Biochemist: The target is an acyl-CoA thioester hydrolase from Bacteroidota.

Target sequence: MNKELQSLHTVRFSDCDLFGHLNNARYLDYFLNAREDHLRNHYEMDLSTYYQQGVGWVVGSHEINYIKPAKYNEQICIKSSLIKASEQYLLVELQMLDAGQSAIKAVMWTRFIPVDVKTGRRANHSTSFMEFAKSIELENTFADGTIKERIVRLLTERKISLNA

Starting minibinder: GSRFEITPGGYPGREARRVVYAALNAAPFGGTLTFDYDADDPDEVTIVLVIESDDSDDRTERTVRLPRVRR

Structural biologist: Every structure and binding outcome here is predicted by computer rather than measured.

Biochemist: Binder P8, in a loop, rests against target L47. How does P8->N affect the bound state?

Structural biologist: Its predicted stability is about the same. Asparagine only grazes L47, suggesting that this hydrophobic contact contributes little.

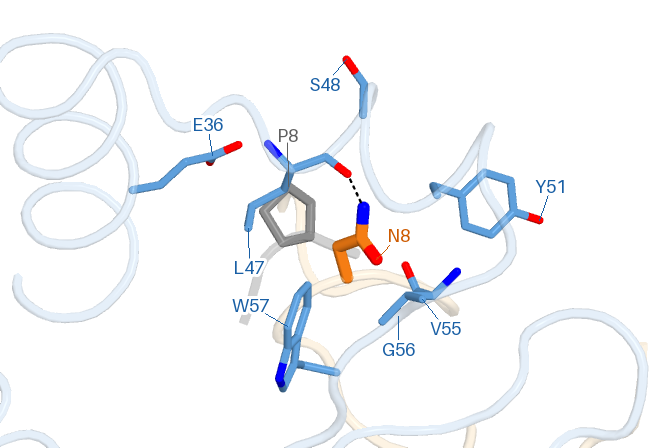
P8->N near target L47 and Y51, with the old side chain gray, the new one orange and target residues blue. These views use one predicted model apiece and draw its polar contacts as dashes; a bond that most other predictions lack is treated as absent in the text.

Biochemist: L24, in the binder's helix, nestles against target A25, L28 and Y66, with a backbone hydrogen bond to target N24. Does L24->K improve binding?

Structural biologist: No, predicted binding declines sharply. The mutant cannot be placed reliably, but a charged lysine probably suits this nonpolar patch poorly.

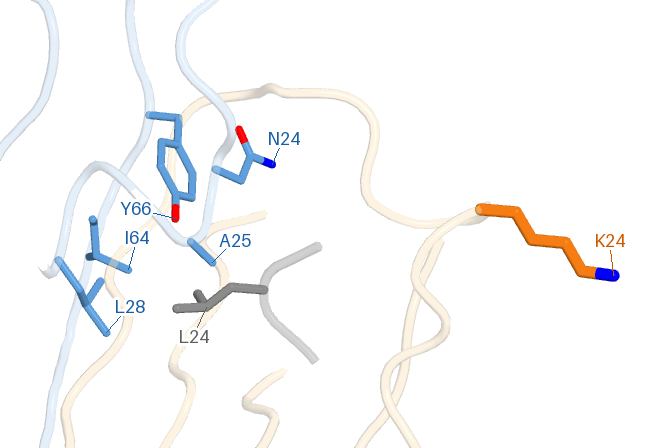
L24->K laid onto the earlier pose, beside target A25, L28 and Y66.

Biochemist: Binder loop residue F29 lies across target Y66, I67, K68 and P69. Does F29->Y help, hurt or do neither?

Structural biologist: It is predicted to be neutral. Tyrosine only brushes Y66, and binder G31 loses its backbone bond to that residue. The contacts don't explain why this costs so little.

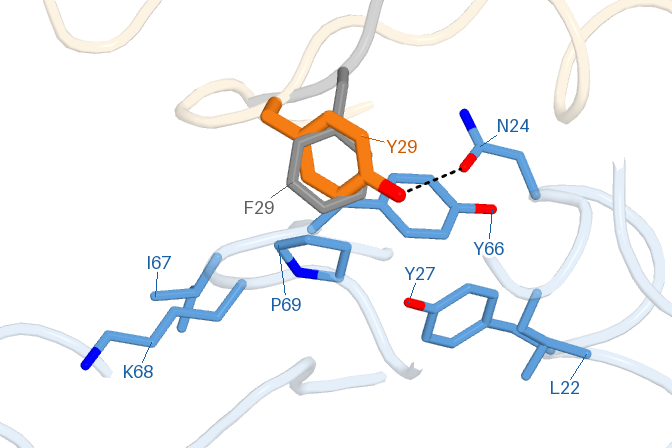
F29->Y beside target Y66, I67, K68 and P69.

Biochemist: R3, in a binder loop, has no lasting target contact. What does R3->D do to the bound state?

Structural biologist: Very little, in the prediction. Aspartate finds no partner either, which may be why reversing the charge is tolerated. Elsewhere, binder A27 meets target Y66.

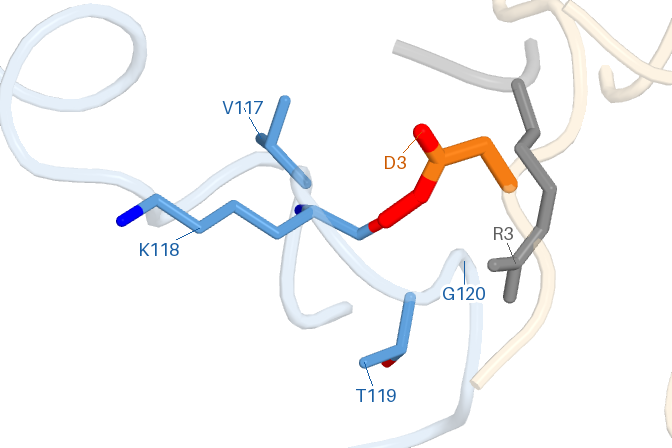
R3->D near target V117, K118, T119 and G120.

Biochemist: Binder loop residue I6 touches target V115. Does I6->L bind better than the best design so far?

Structural biologist: No, predicted binding is on a par. Leucine reaches target Y51 and V117 instead, apparently trading one hydrophobic contact for comparable ones.

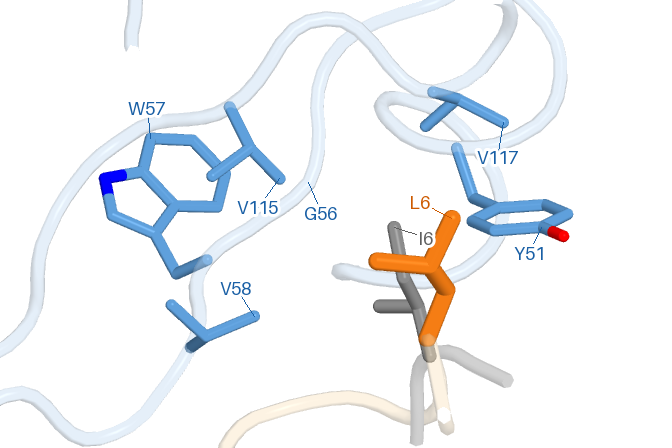
I6->L among target Y51, V115 and V117.

Biochemist: R68, in a binder loop, hydrogen-bonds to the backbone of target G120. How do you rate R68->L?

Structural biologist: Neutral, as modelled. Leucine makes no steady contact, and binder D40 stops leaning on target R122, so both interactions look dispensable.

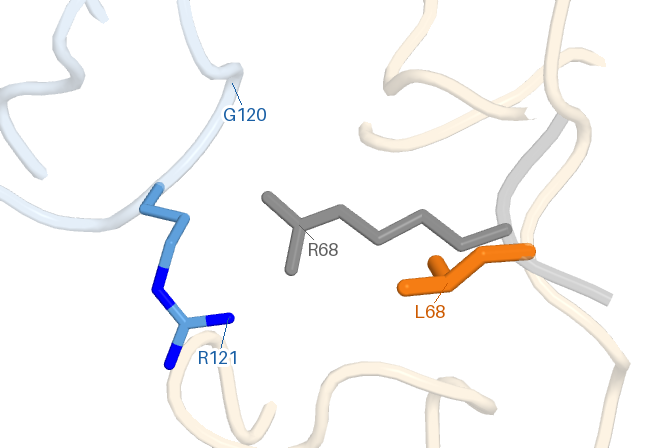
R68->L near target G120 and R121.

Biochemist: Binder loop residue D40 sits against target R122 and forms a salt bridge with it. What is the impact of D40->N?

Structural biologist: The bound state is computed to be about as stable. Asparagine stays against R122 without the bridge, and binder Y11 picks up target L32. The charge pairing probably adds little.

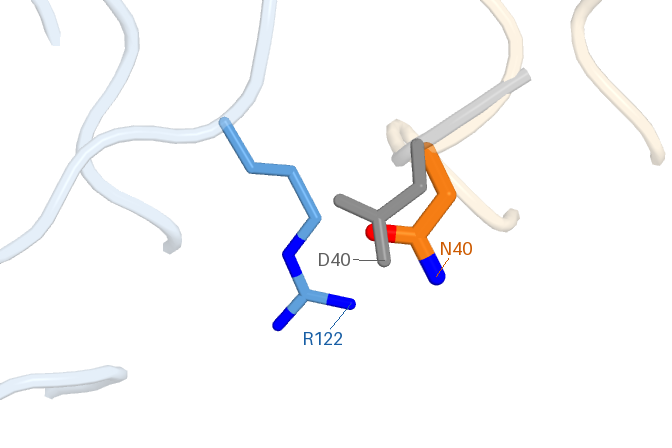
D40->N beside target R122.

Biochemist: Y11, in a binder loop, touches target V59 and H62 and hydrogen-bonds to the latter. Is binding better with Y11->H?

Structural biologist: No, it is expected to be similar. Histidine has no steady partner. Binder P8 leaves target L47, binder G10 loses its backbone bond to V59, and binder R17 its salt bridge to target D29. Binder A27 gains target Y66, though that hardly explains the tolerance.

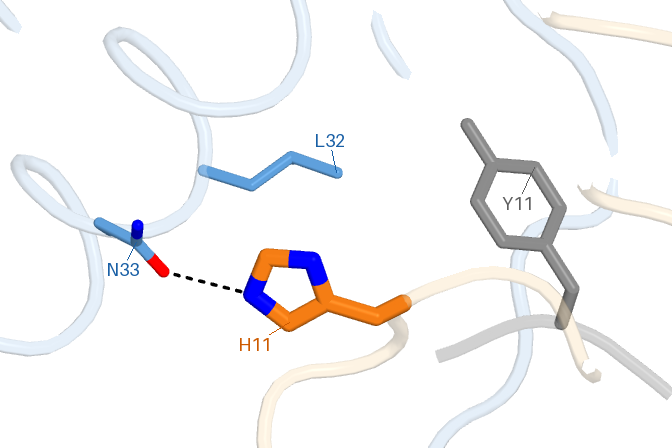
Y11->H near target L32 and N33, with the old binder laid onto the new pose.

Biochemist: D36, on the binder's first strand, skims target G60 and S61. Is D36->H helpful, harmful or neutral?

Structural biologist: Neutral, by prediction. Histidine settles against S61, while binder P8 loses target L47. Neither change seems to matter much.

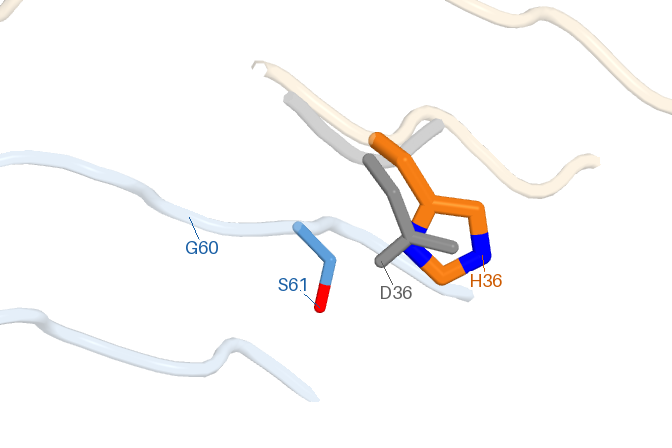
D36->H beside target G60 and S61.

Biochemist: Binder loop residue P42 just brushes target R121. How does the bound state respond to P42->Y?

Structural biologist: It is predicted to be strongly destabilised, with no trustworthy pose. So slight a contact doesn't explain that. Perhaps proline shapes the loop, or tyrosine is too bulky there.

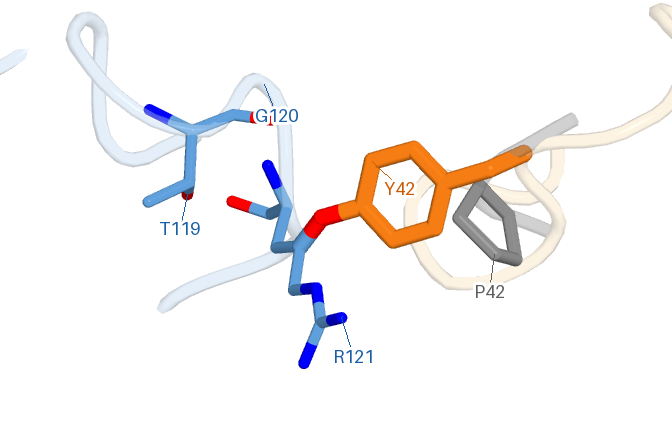
P42->Y near target T119, G120 and R121.

Biochemist: D54, in a binder loop, hydrogen-bonds to target N65. Does D54->N improve on the best design so far?

Structural biologist: No, computed binding is level. The amide keeps the hydrogen bond, so the negative charge appears unnecessary.

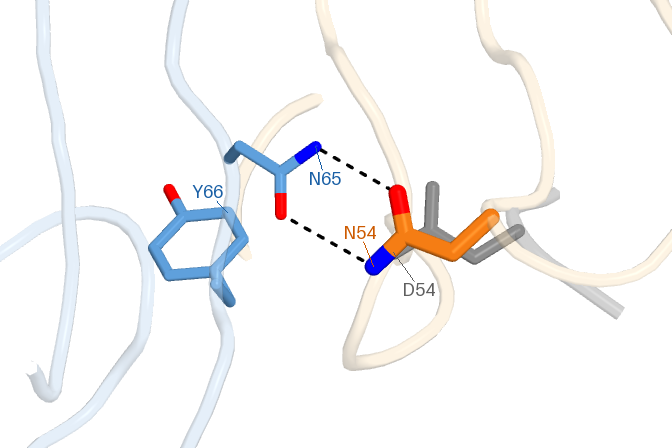
D54->N beside target N65 and Y66.

Biochemist: Binder loop residue F4 lies against target G120. How do you rate F4->N?

Structural biologist: Neutral in the prediction. Asparagine has no lasting contact, and binder D40 no longer rests on target R122. The ring probably provides little grip.

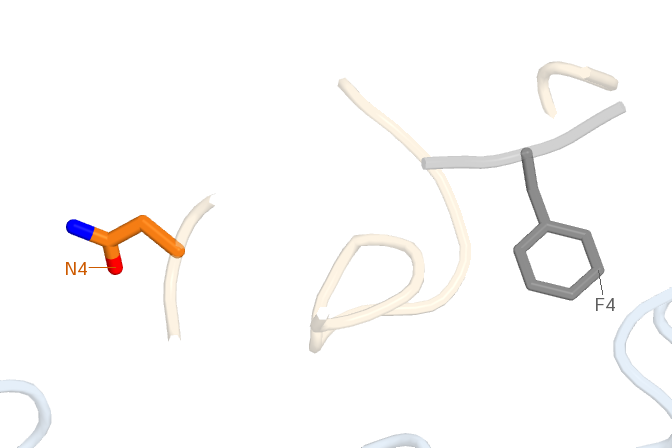
F4->N, with the old binder laid onto the new pose and no target residue close enough to draw.

Biochemist: And how does F4->T, replacing that same ring beside target G120, affect the bound state?

Structural biologist: Its modelled stability hardly changes. Threonine also lacks a partner, again suggesting a dispensable ring. Binder T32 trades its hydrogen bond to target N65 for contact with target E63, and binder Y37 gains target V58. Binder G31 and F35 lose backbone bonds to target Y66 and H62, respectively.

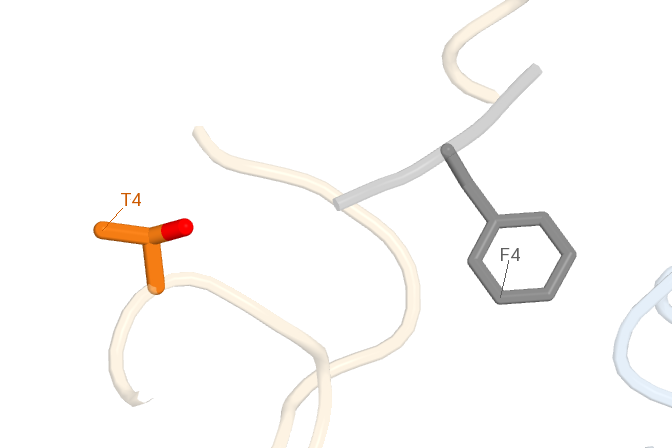
F4->T, with the old binder overlaid on the new pose and no target residue within drawing range.

Biochemist: Y21, in the binder's helix, presses on target A25 and D29 and hydrogen-bonds to D29. Does Y21->Q bind better?

Structural biologist: No, predicted binding declines. Glutamine keeps only A25 and the pose shifts, with binder P8 losing target L47, and binder G10 and Y11 losing target V59. Tyrosine's ring and hydroxyl likely help hold the binder in position.

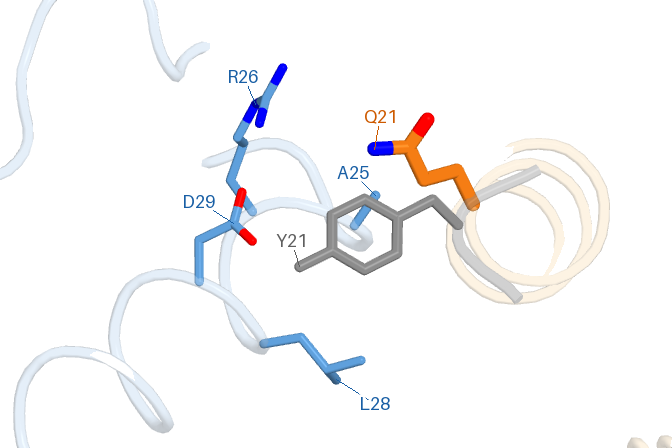
Y21->Q beside target A25, L28 and D29.

Biochemist: Y37, on the binder's first strand, touches target V59 and G60 and pairs with the backbone of G60. Does Y37->I help, hurt or do neither?

Structural biologist: It is predicted to help greatly, and this mutant replaces the start as the best design so far. Isoleucine keeps the packing and backbone bond at G60, while binder P8 and D40 stop packing against target L47 and R122, respectively. The contacts don't explain the gain. Possibly a smaller, beta-branched side chain fits better and steadies the strand.

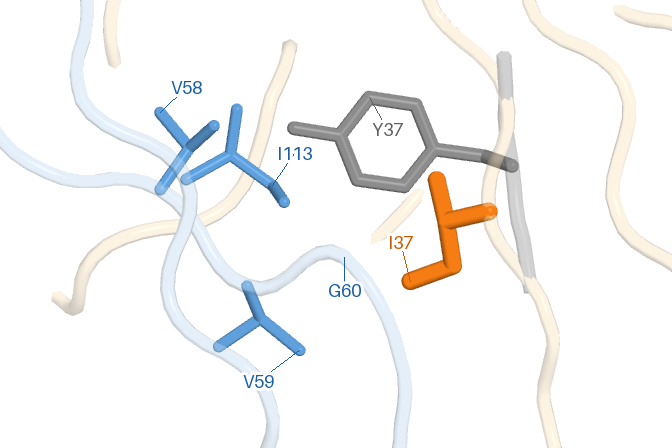
Y37->I among target V58, V59, G60 and I113.

Biochemist: Binder F35, on the same strand, lies against target H62 and pairs with its backbone. With I37 retained, what does F35->V do to the bound state?

Structural biologist: It is predicted to stabilise it, so this swap is kept too. Valine preserves both H62 interactions. Binder I6, A27 and L33 gain contacts with target V58, Y66 and I64, respectively. Binder Y11 stops packing against H62, binder R17 loses its bridge to target D29, and binder L24 its backbone bond to target N24. Compact, strand-favoring valine may let the neighbouring residues seat more closely.

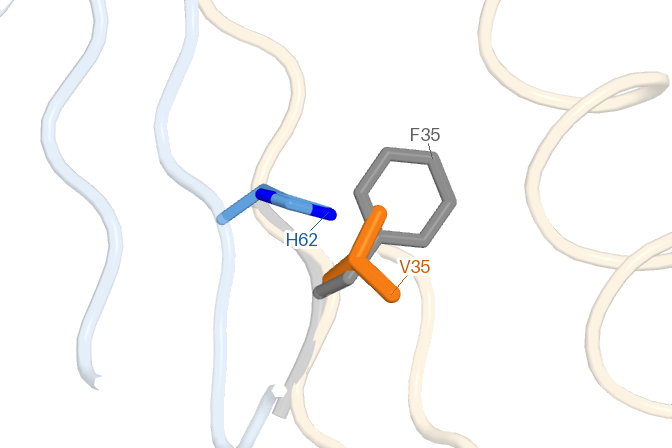
F35->V beside target H62.

Biochemist: Which design ranks best overall?

Structural biologist: The one carrying Y37->I/F35->V, predicted to bind far better than the start, with a confidently modelled interface.

Its sequence: GSRFEITPGGYPGREARRVVYAALNAAPFGGTLTVDIDADDPDEVTIVLVIESDDSDDRTERTVRLPRVRR

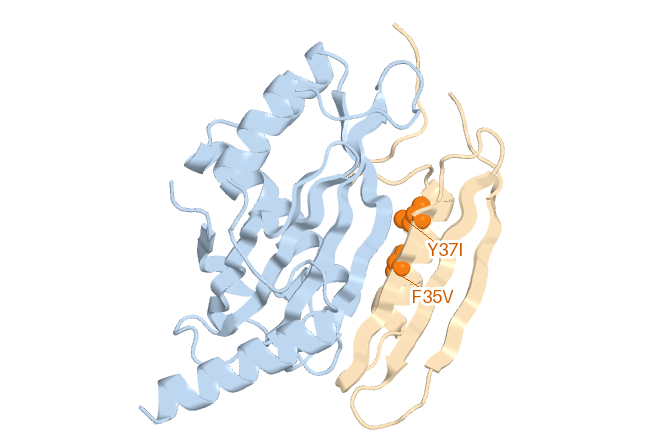
The whole final complex, with the target pale blue, the binder pale orange and the side chains from Y37->I/F35->V as orange spheres.

Biochemist: What does this target want from a binder?

Structural biologist: The predictions favor a binder strand whose G30, L33, V35 and I37 pair backbone to backbone with target Y66, I64, H62 and G60. At binder positions 35 and 37, they prefer compact, beta-branched hydrophobic side chains to the starting aromatics.

On the binder's helix, they favor nonpolar L24 against target A25 and L28, and Y21 offering both a ring and a hydrogen bond to target D29. They argue against lysine at 24, glutamine at 21, and tyrosine in place of the binder's loop residue P42.

Binder positions 3, 4, 6, 8, 11, 29, 36, 40, 54 and 68 each tolerate the swaps tried, though only singly and with few alternatives sampled. The predicted interface appears to rest mainly on the paired strand and the helix face beside it.